# A nanobody against the bacterial PTS fructose transporter subunit IIB

Target, PTS fructose transporter subunit IIB: MKIIAATGCPTGIAHTFMAKEALEEEAKKQGLTIKVETHGQEGVQNELTATDIAEADGVIIAADKDVHAERFAGKRVINVPVTRGIKDPAALIPQLLIKRHR

Starting nanobody: QVQLVESGGGSVQAGGSLRLSCAASGNTSSIVIMGWFRQGPGKEREGVASILLKFNVTYYTDSVKGRFTISQDNAKNTIYLQMNSLKPEDTAMYFCAGTDNTDTGPFDLDEFNYWGRGTQVTVSS

Backbone model:
Amino acid sequence: MKIIAATGCPTGIAHTFMAKEALEEEAKKQGLTIKVETHGQEGVQNELTATDIAEADGVIIAADKDVHAERFAGKRVINVPVTRGIKDPAALIPQLLIKRHR
Amino acid sequence: QVQLVESGGGSVQAGGSLRLSCAASGNTSSIVIMGWFRQGPGKEREGVASILLKFNVTYYTDSVKGRFTISQDNAKNTIYLQMNSLKPEDTAMYFCAGTDNTDTGPFDLDEFNYWGRGTQVTVSS
């Protein structure tokens, strides 16, 4: 199972990378592959490619700024503030695994 | 109680190099960003370079990009500024600074809580 994510914070440069680390650590704990793109003051780093998006089973957006989410159209997306990605990544990843039953 | 102590300042001819050091001591575990600011004669203090310590992410003001390199030694709680291709306009008092505020930009002067006394860098033409 492959997950992709985008993080970013317009006011604090630390939040972007704290969220990246928290998501990466949680994915590792659950045995999942993850790639995290960061939207920092110097631009986008570790940018998700079209192949990364196509292969992803789910997307986490943990950002307080525009990360151009139109790229993820058709994917299962969880979109939360950057602080949720920092404080509670364990709650986010299971939401991608929940199948829609209705 | 955080103390920041700069060293390595001095006089150099234009085109020369200097390496500044800033050692942090005390309760440093809360510091998220450290960096260098400078104040030239008759000018306001401005950002030069900063580093997001845990992630080793660096930032530079445009006037020093490609000439200055900020780095850290985690074991010594120390940051460095390698200054190459120095110009007379780089003449300033250089201050080490730190912040524990996670909601700040790399050079937001008012958000930096810890300051050293500064070290003078003088570049003669």

The site on the target combines helical residues (Ile13, Ala14, His15, Phe17, Met18 and Glu21) with loop residues (Thr11, Gly12, Gln41 and Glu42). Numbering is sequential along each chain and follows no antibody scheme. Every structure and binding effect here is predicted by computer, not measured.

Each mutant carries substitutions in the nanobody and is built from, and compared with, the reference: the best design so far, initially the starting sequence.

## CDR3 and CDR2 across the site

Problem: Is Gly105Tyr harmful or helpful to the modelled complex?

Solution: Very harmful. In CDR3, Gly105 only grazes target Thr11, Ile13 and Gln41. With tyrosine, the nanobody cannot be placed reliably, perhaps because the ring lacks room or the loop needs glycine's flexibility.

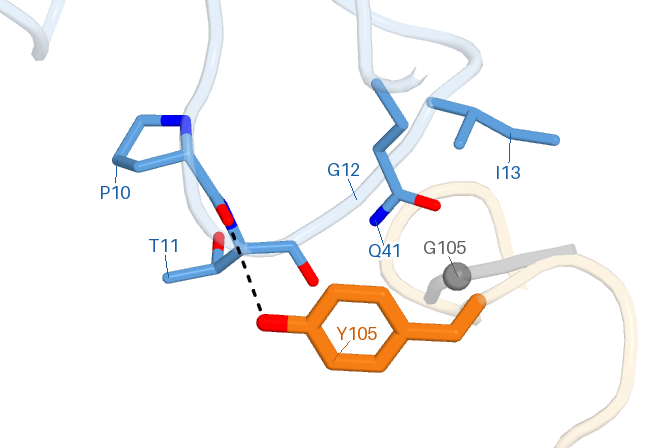
Gly105Tyr, with the old residue in gray, the new in orange, and target residues including Thr11, Ile13 and Gln41 in blue. These views use one predicted model apiece and draw its polar contacts as dashes; the text follows the consensus of the predictions, so the two can differ.

Problem: Do Phe55Tyr and Asp103Asn together do anything to predicted binding?

Solution: Yes, they strengthen it, and this mutant becomes the reference. In CDR2, Tyr55 keeps phenylalanine's packing against target Phe17, Met18 and Glu21, and adds a hydrogen bond to Glu21. In CDR3, Asn103 still hydrogen-bonds to target Thr11 and rests against His15, but also bonds to the Gly12 backbone. Both new side chains can donate hydrogen bonds, a plausible advantage, though neither can be credited separately.

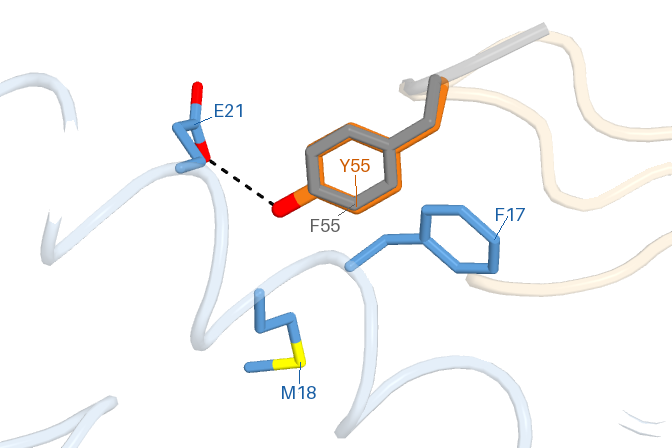
Phe55Tyr beside target Phe17, Met18 and Glu21.

Problem: Would Pro106Ser help or hurt the predicted interaction?

Solution: Neither, really, so proline stays. Pro106 in CDR3 lies against target Ile13 and Gln41, whereas serine hydrogen-bonds to Gln41. Nanobody Tyr59 gains contact with that glutamine, while nanobody Asn103 loses its bond to target Gly12. The gains and losses appear to cancel.

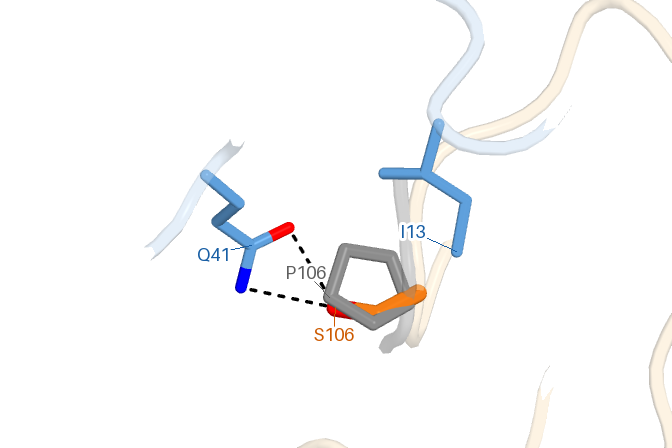
Pro106Ser beside target Ile13 and Gln41.

Problem: Would the mutant with Tyr59Ile and Asn103Leu bind less well than the reference?

Solution: Yes, far less well by prediction, and its placement is uncertain. Tyr59 in CDR2 normally meets target Ile13 and Glu42, which the shorter isoleucine may struggle to reach. Leucine cannot reproduce Asn103's side-chain hydrogen bonding at target Thr11 and Gly12. Either substitution could be responsible.

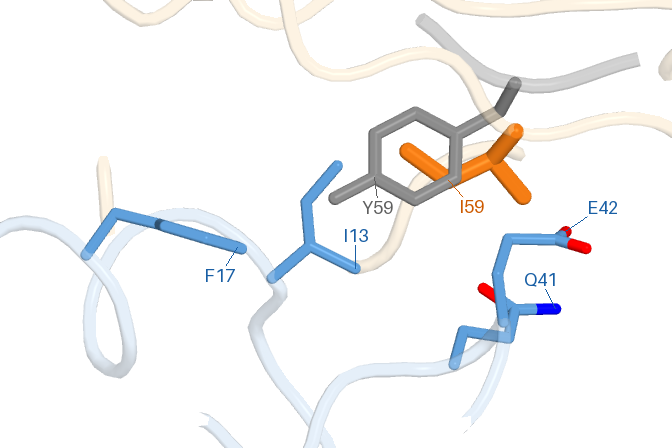
Tyr59Ile with target Ile13, Phe17, Gln41 and Glu42.

## The nonpolar patch and the loop beside it

Problem: Is Leu52Arg harmful or helpful to the computed complex?

Solution: Very harmful. Leu52 in CDR2 sits against target Ala14 and Phe17, and no dependable binding arrangement emerges with arginine. A long, charged side chain probably suits this nonpolar patch poorly.

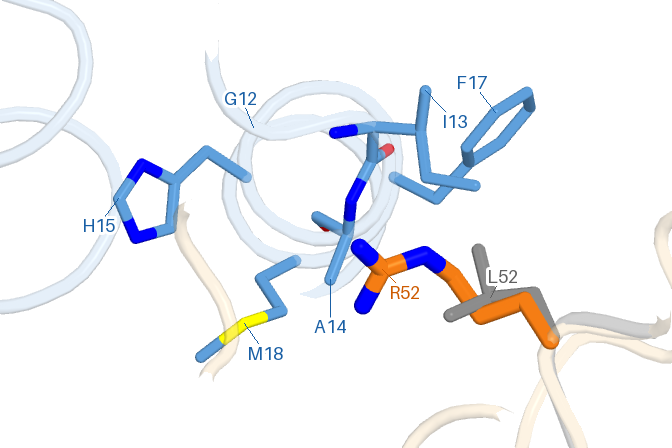
Leu52Arg overlaid on the reference pose, near target Ile13, Ala14, Phe17 and Met18.

Problem: Do Leu52Lys and Gly105Arg do anything to predicted binding at all?

Solution: Yes, they weaken it greatly, leaving the pose unresolved. Lysine brings charge to the position facing target Ala14 and Phe17. Arginine replaces a glycine whose backbone, in the current reference, hydrogen-bonds to that of target Thr11. The two effects cannot be separated.

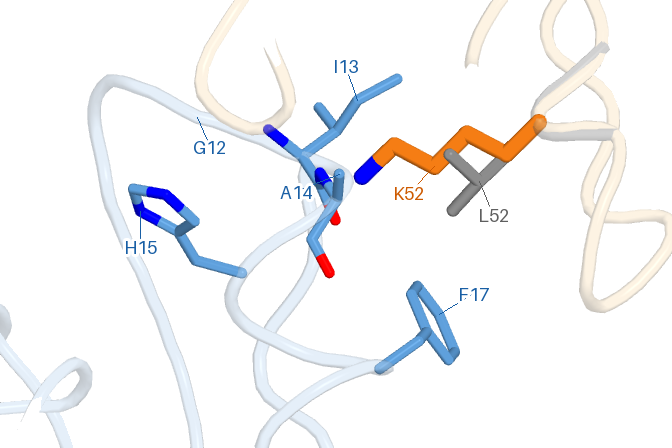
Leu52Lys overlaid on the reference pose, near target Ile13, Ala14 and Phe17.

Problem: Would Ile33Leu with Gly105Ser help or hurt the modelled interaction?

Solution: Hurt, severely. Ile33 in CDR1 touches target Ile13, and leucine moves its branch point, while serine restricts the backbone that meets target Thr11. Both changes are chemically modest, but without a trustworthy structure the cause stays open.

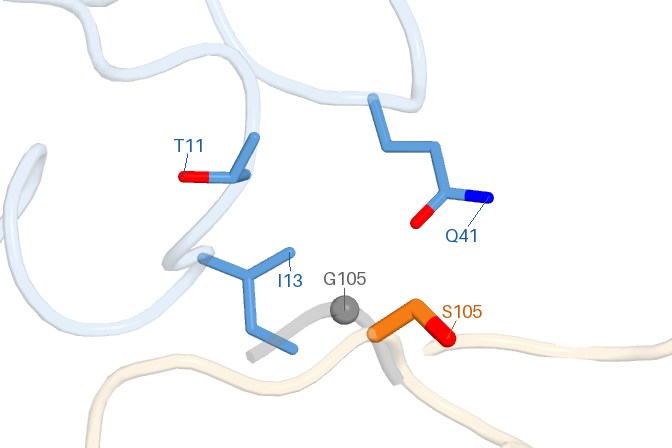
Gly105Ser near target Thr11, Ile13 and Gln41.

## Around target Phe17, Met18 and Glu21

Problem: Would the mutant with Tyr55Gln and Pro106Ile bind less well than the reference?

Solution: Yes, it is predicted to bind far less well, with no clear orientation on the target. Glutamine removes the ring lying on target Phe17, Met18 and Glu21, and isoleucine removes proline's rigidity beside target Ile13 and Gln41. Either loss may matter.

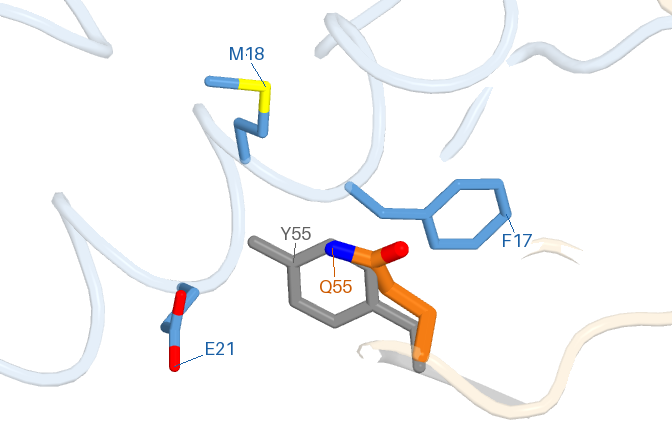
Tyr55Gln overlaid on the reference pose, with target Phe17, Met18 and Glu21.

Problem: Is Tyr55Leu harmful or helpful to the predicted complex?

Solution: Very harmful, and the nanobody finds no convincing fit. Leucine is hydrophobic but offers neither a flat ring to target Phe17 and Met18 nor a hydroxyl to Glu21. Since the starting design manages with phenylalanine, the ring's shape and reach probably matter.

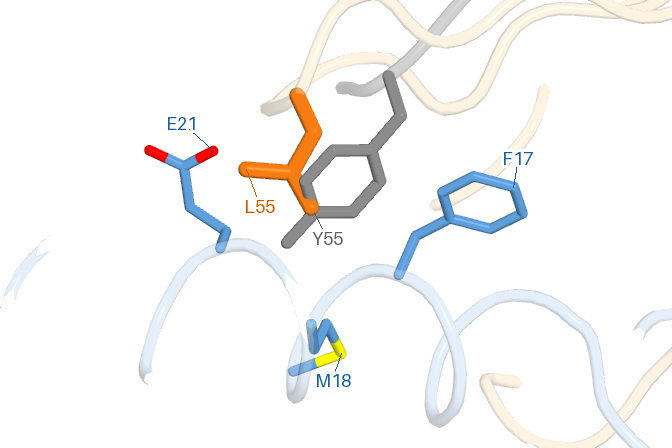
Tyr55Leu with target Phe17, Met18 and Glu21.

Problem: Does Tyr55Arg do anything to computed binding at all?

Solution: Yes, it weakens it sharply. Arginine could in principle pair with target Glu21, but no reliable complex supports that. Nanobody Lys54 already forms a salt bridge there, so more charge may be a poor trade for tyrosine's packing.

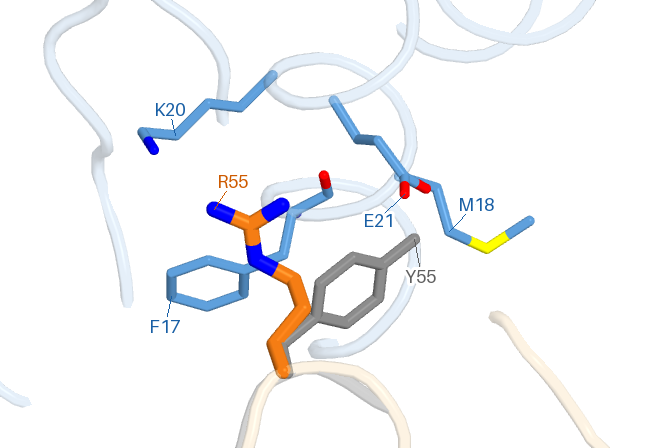
Tyr55Arg overlaid on the reference pose, with target Phe17, Met18, Lys20 and Glu21.

Problem: Would Tyr55Lys help or hurt the predicted interaction?

Solution: Hurt, by a wide margin, and the new contacts cannot be read with confidence. As with arginine, a flexible, positive chain seems unable to replace an aromatic face against target Phe17 and Met18.

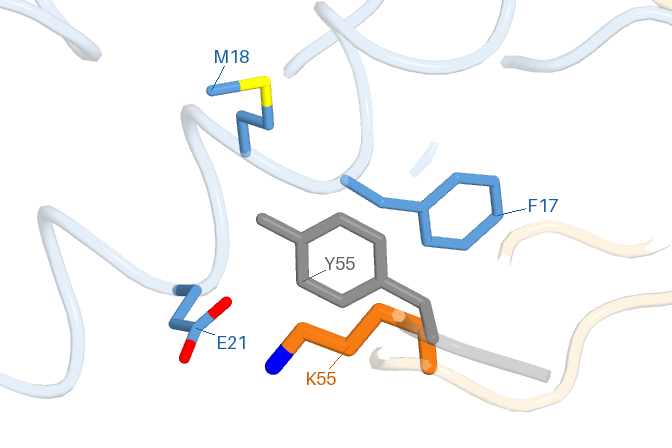
Tyr55Lys with target Phe17, Met18 and Glu21.

Problem: Would the mutant with Leu52Arg and Tyr55Trp bind less well than the reference?

Solution: Yes, far less well in the prediction, with no settled pose. Tryptophan remains aromatic but is bulkier and lacks the hydroxyl for target Glu21. Because Leu52Arg is already very damaging alone, this says little about tryptophan.

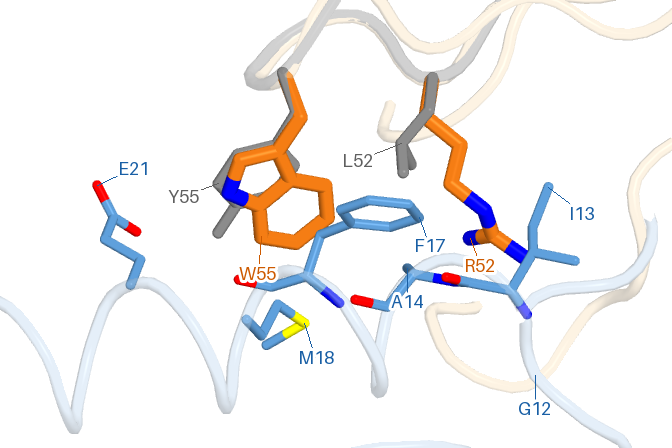
Tyr55Trp and Leu52Arg overlaid on the reference pose, near target Ala14, Phe17, Met18 and Glu21.

## The CDR3 backbone and CDR2 side chains

Problem: Is Gly105Ser alone harmful or helpful to the modelled complex?

Solution: Harmful. The backbone hydrogen bond to target Thr11 disappears, and serine only brushes Thr11, Ile13 and Gln41. Even a small side chain may disturb the loop's shape. The penalty is milder than with Ile33Leu alongside, suggesting that substitution adds harm in the pair.

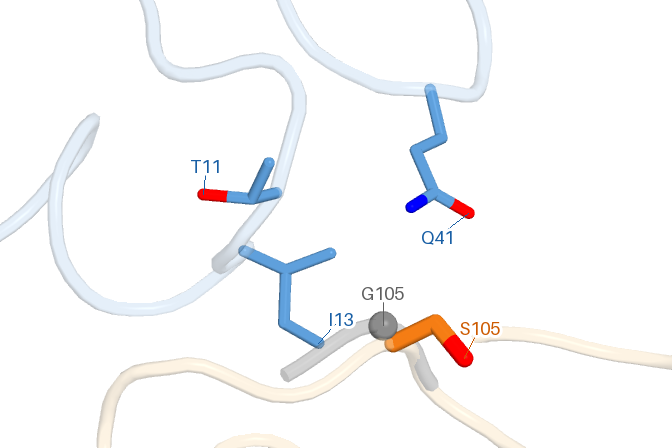
Gly105Ser with target Thr11, Ile13 and Gln41.

Problem: Do Tyr55His and Thr104Leu do anything to predicted binding?

Solution: Yes, they weaken it greatly, and the binding geometry becomes uncertain. Histidine offers target Phe17 and Met18 a smaller, more polar ring. Thr104 bonds backbone to backbone with target Thr11 and Ile13, which leucine could upset indirectly by reshaping CDR3. Neither can be blamed individually.

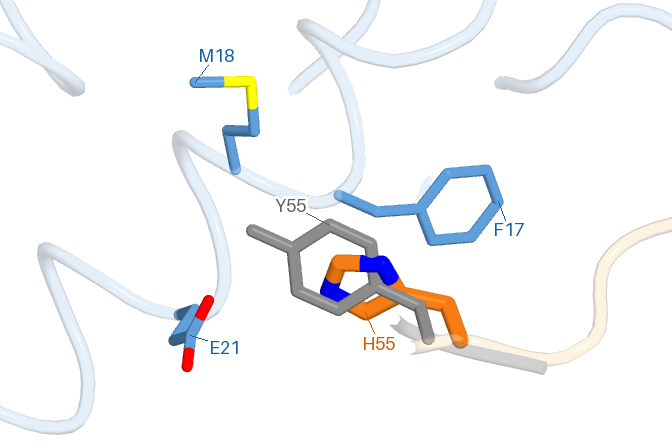
Tyr55His with target Phe17, Met18 and Glu21.

Problem: Would Leu52Ile with Lys54Arg help or hurt the computed interaction?

Solution: Help, and both carry forward into the new reference. Ile52 keeps leucine's contacts with target Ala14 and Phe17 and also reaches Ile13. Arg54 preserves the salt bridge to target Glu21. Fuller nonpolar packing may explain the gain, although arginine could contribute too.

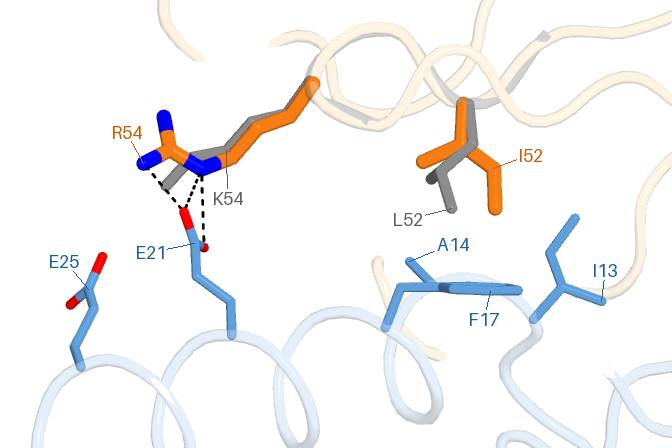
Leu52Ile and Lys54Arg with target Ile13, Ala14, Phe17, Glu21 and Glu25.

## CDR3 at and beyond the contact surface

Problem: Would the Leu109Glu mutant bind less well than the reference?

Solution: No, it is expected to bind about as well, and leucine is retained. Neither residue makes lasting contact with the target, which may be why so large a chemical change matters little.

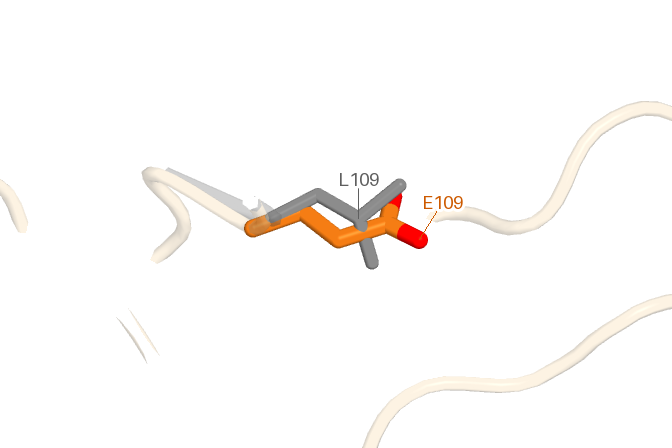
Leu109Glu, with no target residue close enough to draw.

Problem: Is Thr102Arg harmful or helpful to the predicted complex?

Solution: Very harmful. Thr102 hydrogen-bonds to target His15 and leans on Met18. Arginine touches both but loses the bond. Elsewhere, nanobody Asn103 loses contact with target His15, and framework Lys65 loses its salt bridge to target Glu42, suggesting that the extra bulk shifts the wider interface.

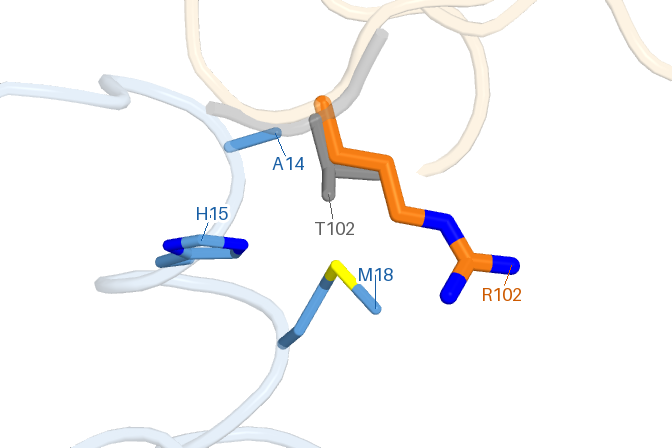
Thr102Arg with target Ala14, His15 and Met18.

Problem: Does Glu111Lys do anything to modelled binding at all?

Solution: Yes, it strengthens it, and this mutant becomes the reference. Neither side chain contacts the target consistently, so contacts do not explain the gain. Reversing the charge might affect loop shape or longer-range electrostatics.

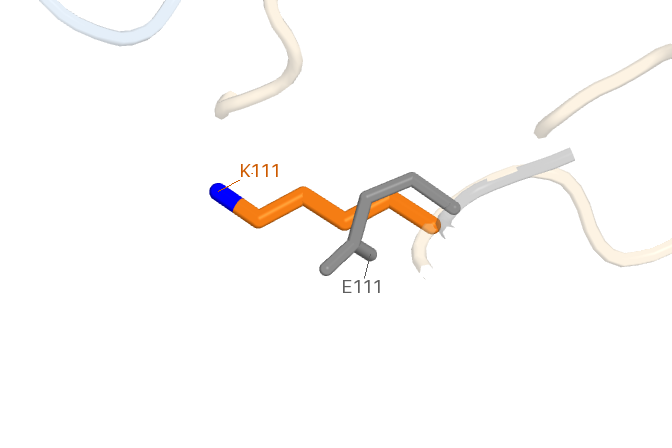
Glu111Lys, with no target residue near enough to show.

Problem: Would Thr102Gly with Gly105Met help or hurt the predicted interaction?

Solution: Hurt, greatly. Gly102 gives up the hydrogen bond to target His15 and the packing against Met18, merely skimming Gly12 through His15. Met105 lies against target Thr11 and Gln41 but lacks glycine's backbone bond to Thr11. The new packing apparently cannot repay these combined losses.

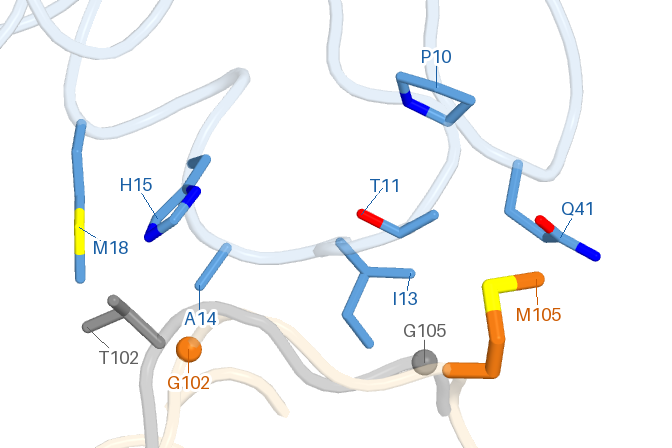
Thr102Gly and Gly105Met with target residues including Thr11, His15, Met18 and Gln41.

## The interface as a whole

The best design carries Leu52Ile, Lys54Arg, Phe55Tyr, Asp103Asn and Glu111Lys. It is predicted to bind far better than the starting nanobody, with moderate confidence in the modelled interface.

Final nanobody: QVQLVESGGGSVQAGGSLRLSCAASGNTSSIVIMGWFRQGPGKEREGVASIILRYNVTYYTDSVKGRFTISQDNAKNTIYLQMNSLKPEDTAMYFCAGTDNTNTGPFDLDKFNYWGRGTQVTVSS

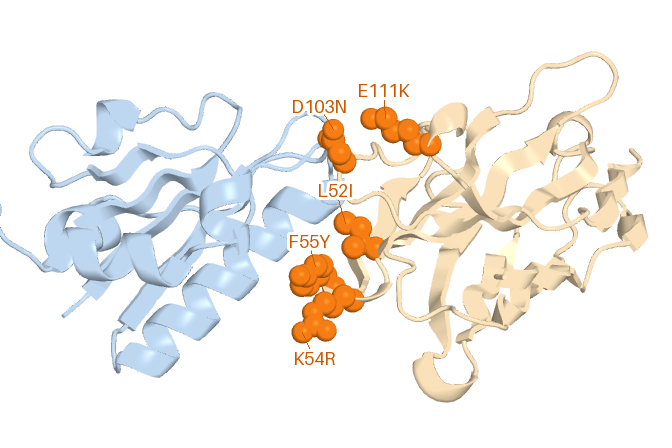
The whole final complex, with the target in pale blue, the nanobody in pale orange and the side chains that differ from the start as orange spheres.

Against the target's helix, the predictions favor close nonpolar packing bordered by polar bonds. Nanobody Ile33, Ile52, Val57 and Tyr59 cover the patch formed by target Ile13, Ala14 and Phe17. Position 55 is best served by tyrosine, whose ring meets target Phe17 and Met18 and whose hydroxyl suits Glu21. Positive residues at nanobody positions 54 and 65 pair with target Glu21 and Glu42, respectively.

In CDR3, they favor compact polar side chains, Thr102 and Asn103, facing target His15, Thr11 and Gly12, followed by backbone bonding through Thr104 and Gly105. Position 106 accepts proline or serine, position 109 tolerates glutamate, and lysine is preferred to glutamate at 111 for unclear reasons. The predictions argue against positive charge at 52, aliphatic or positively charged replacements at 55, a long side chain such as arginine at 102, and replacing the glycine at 105.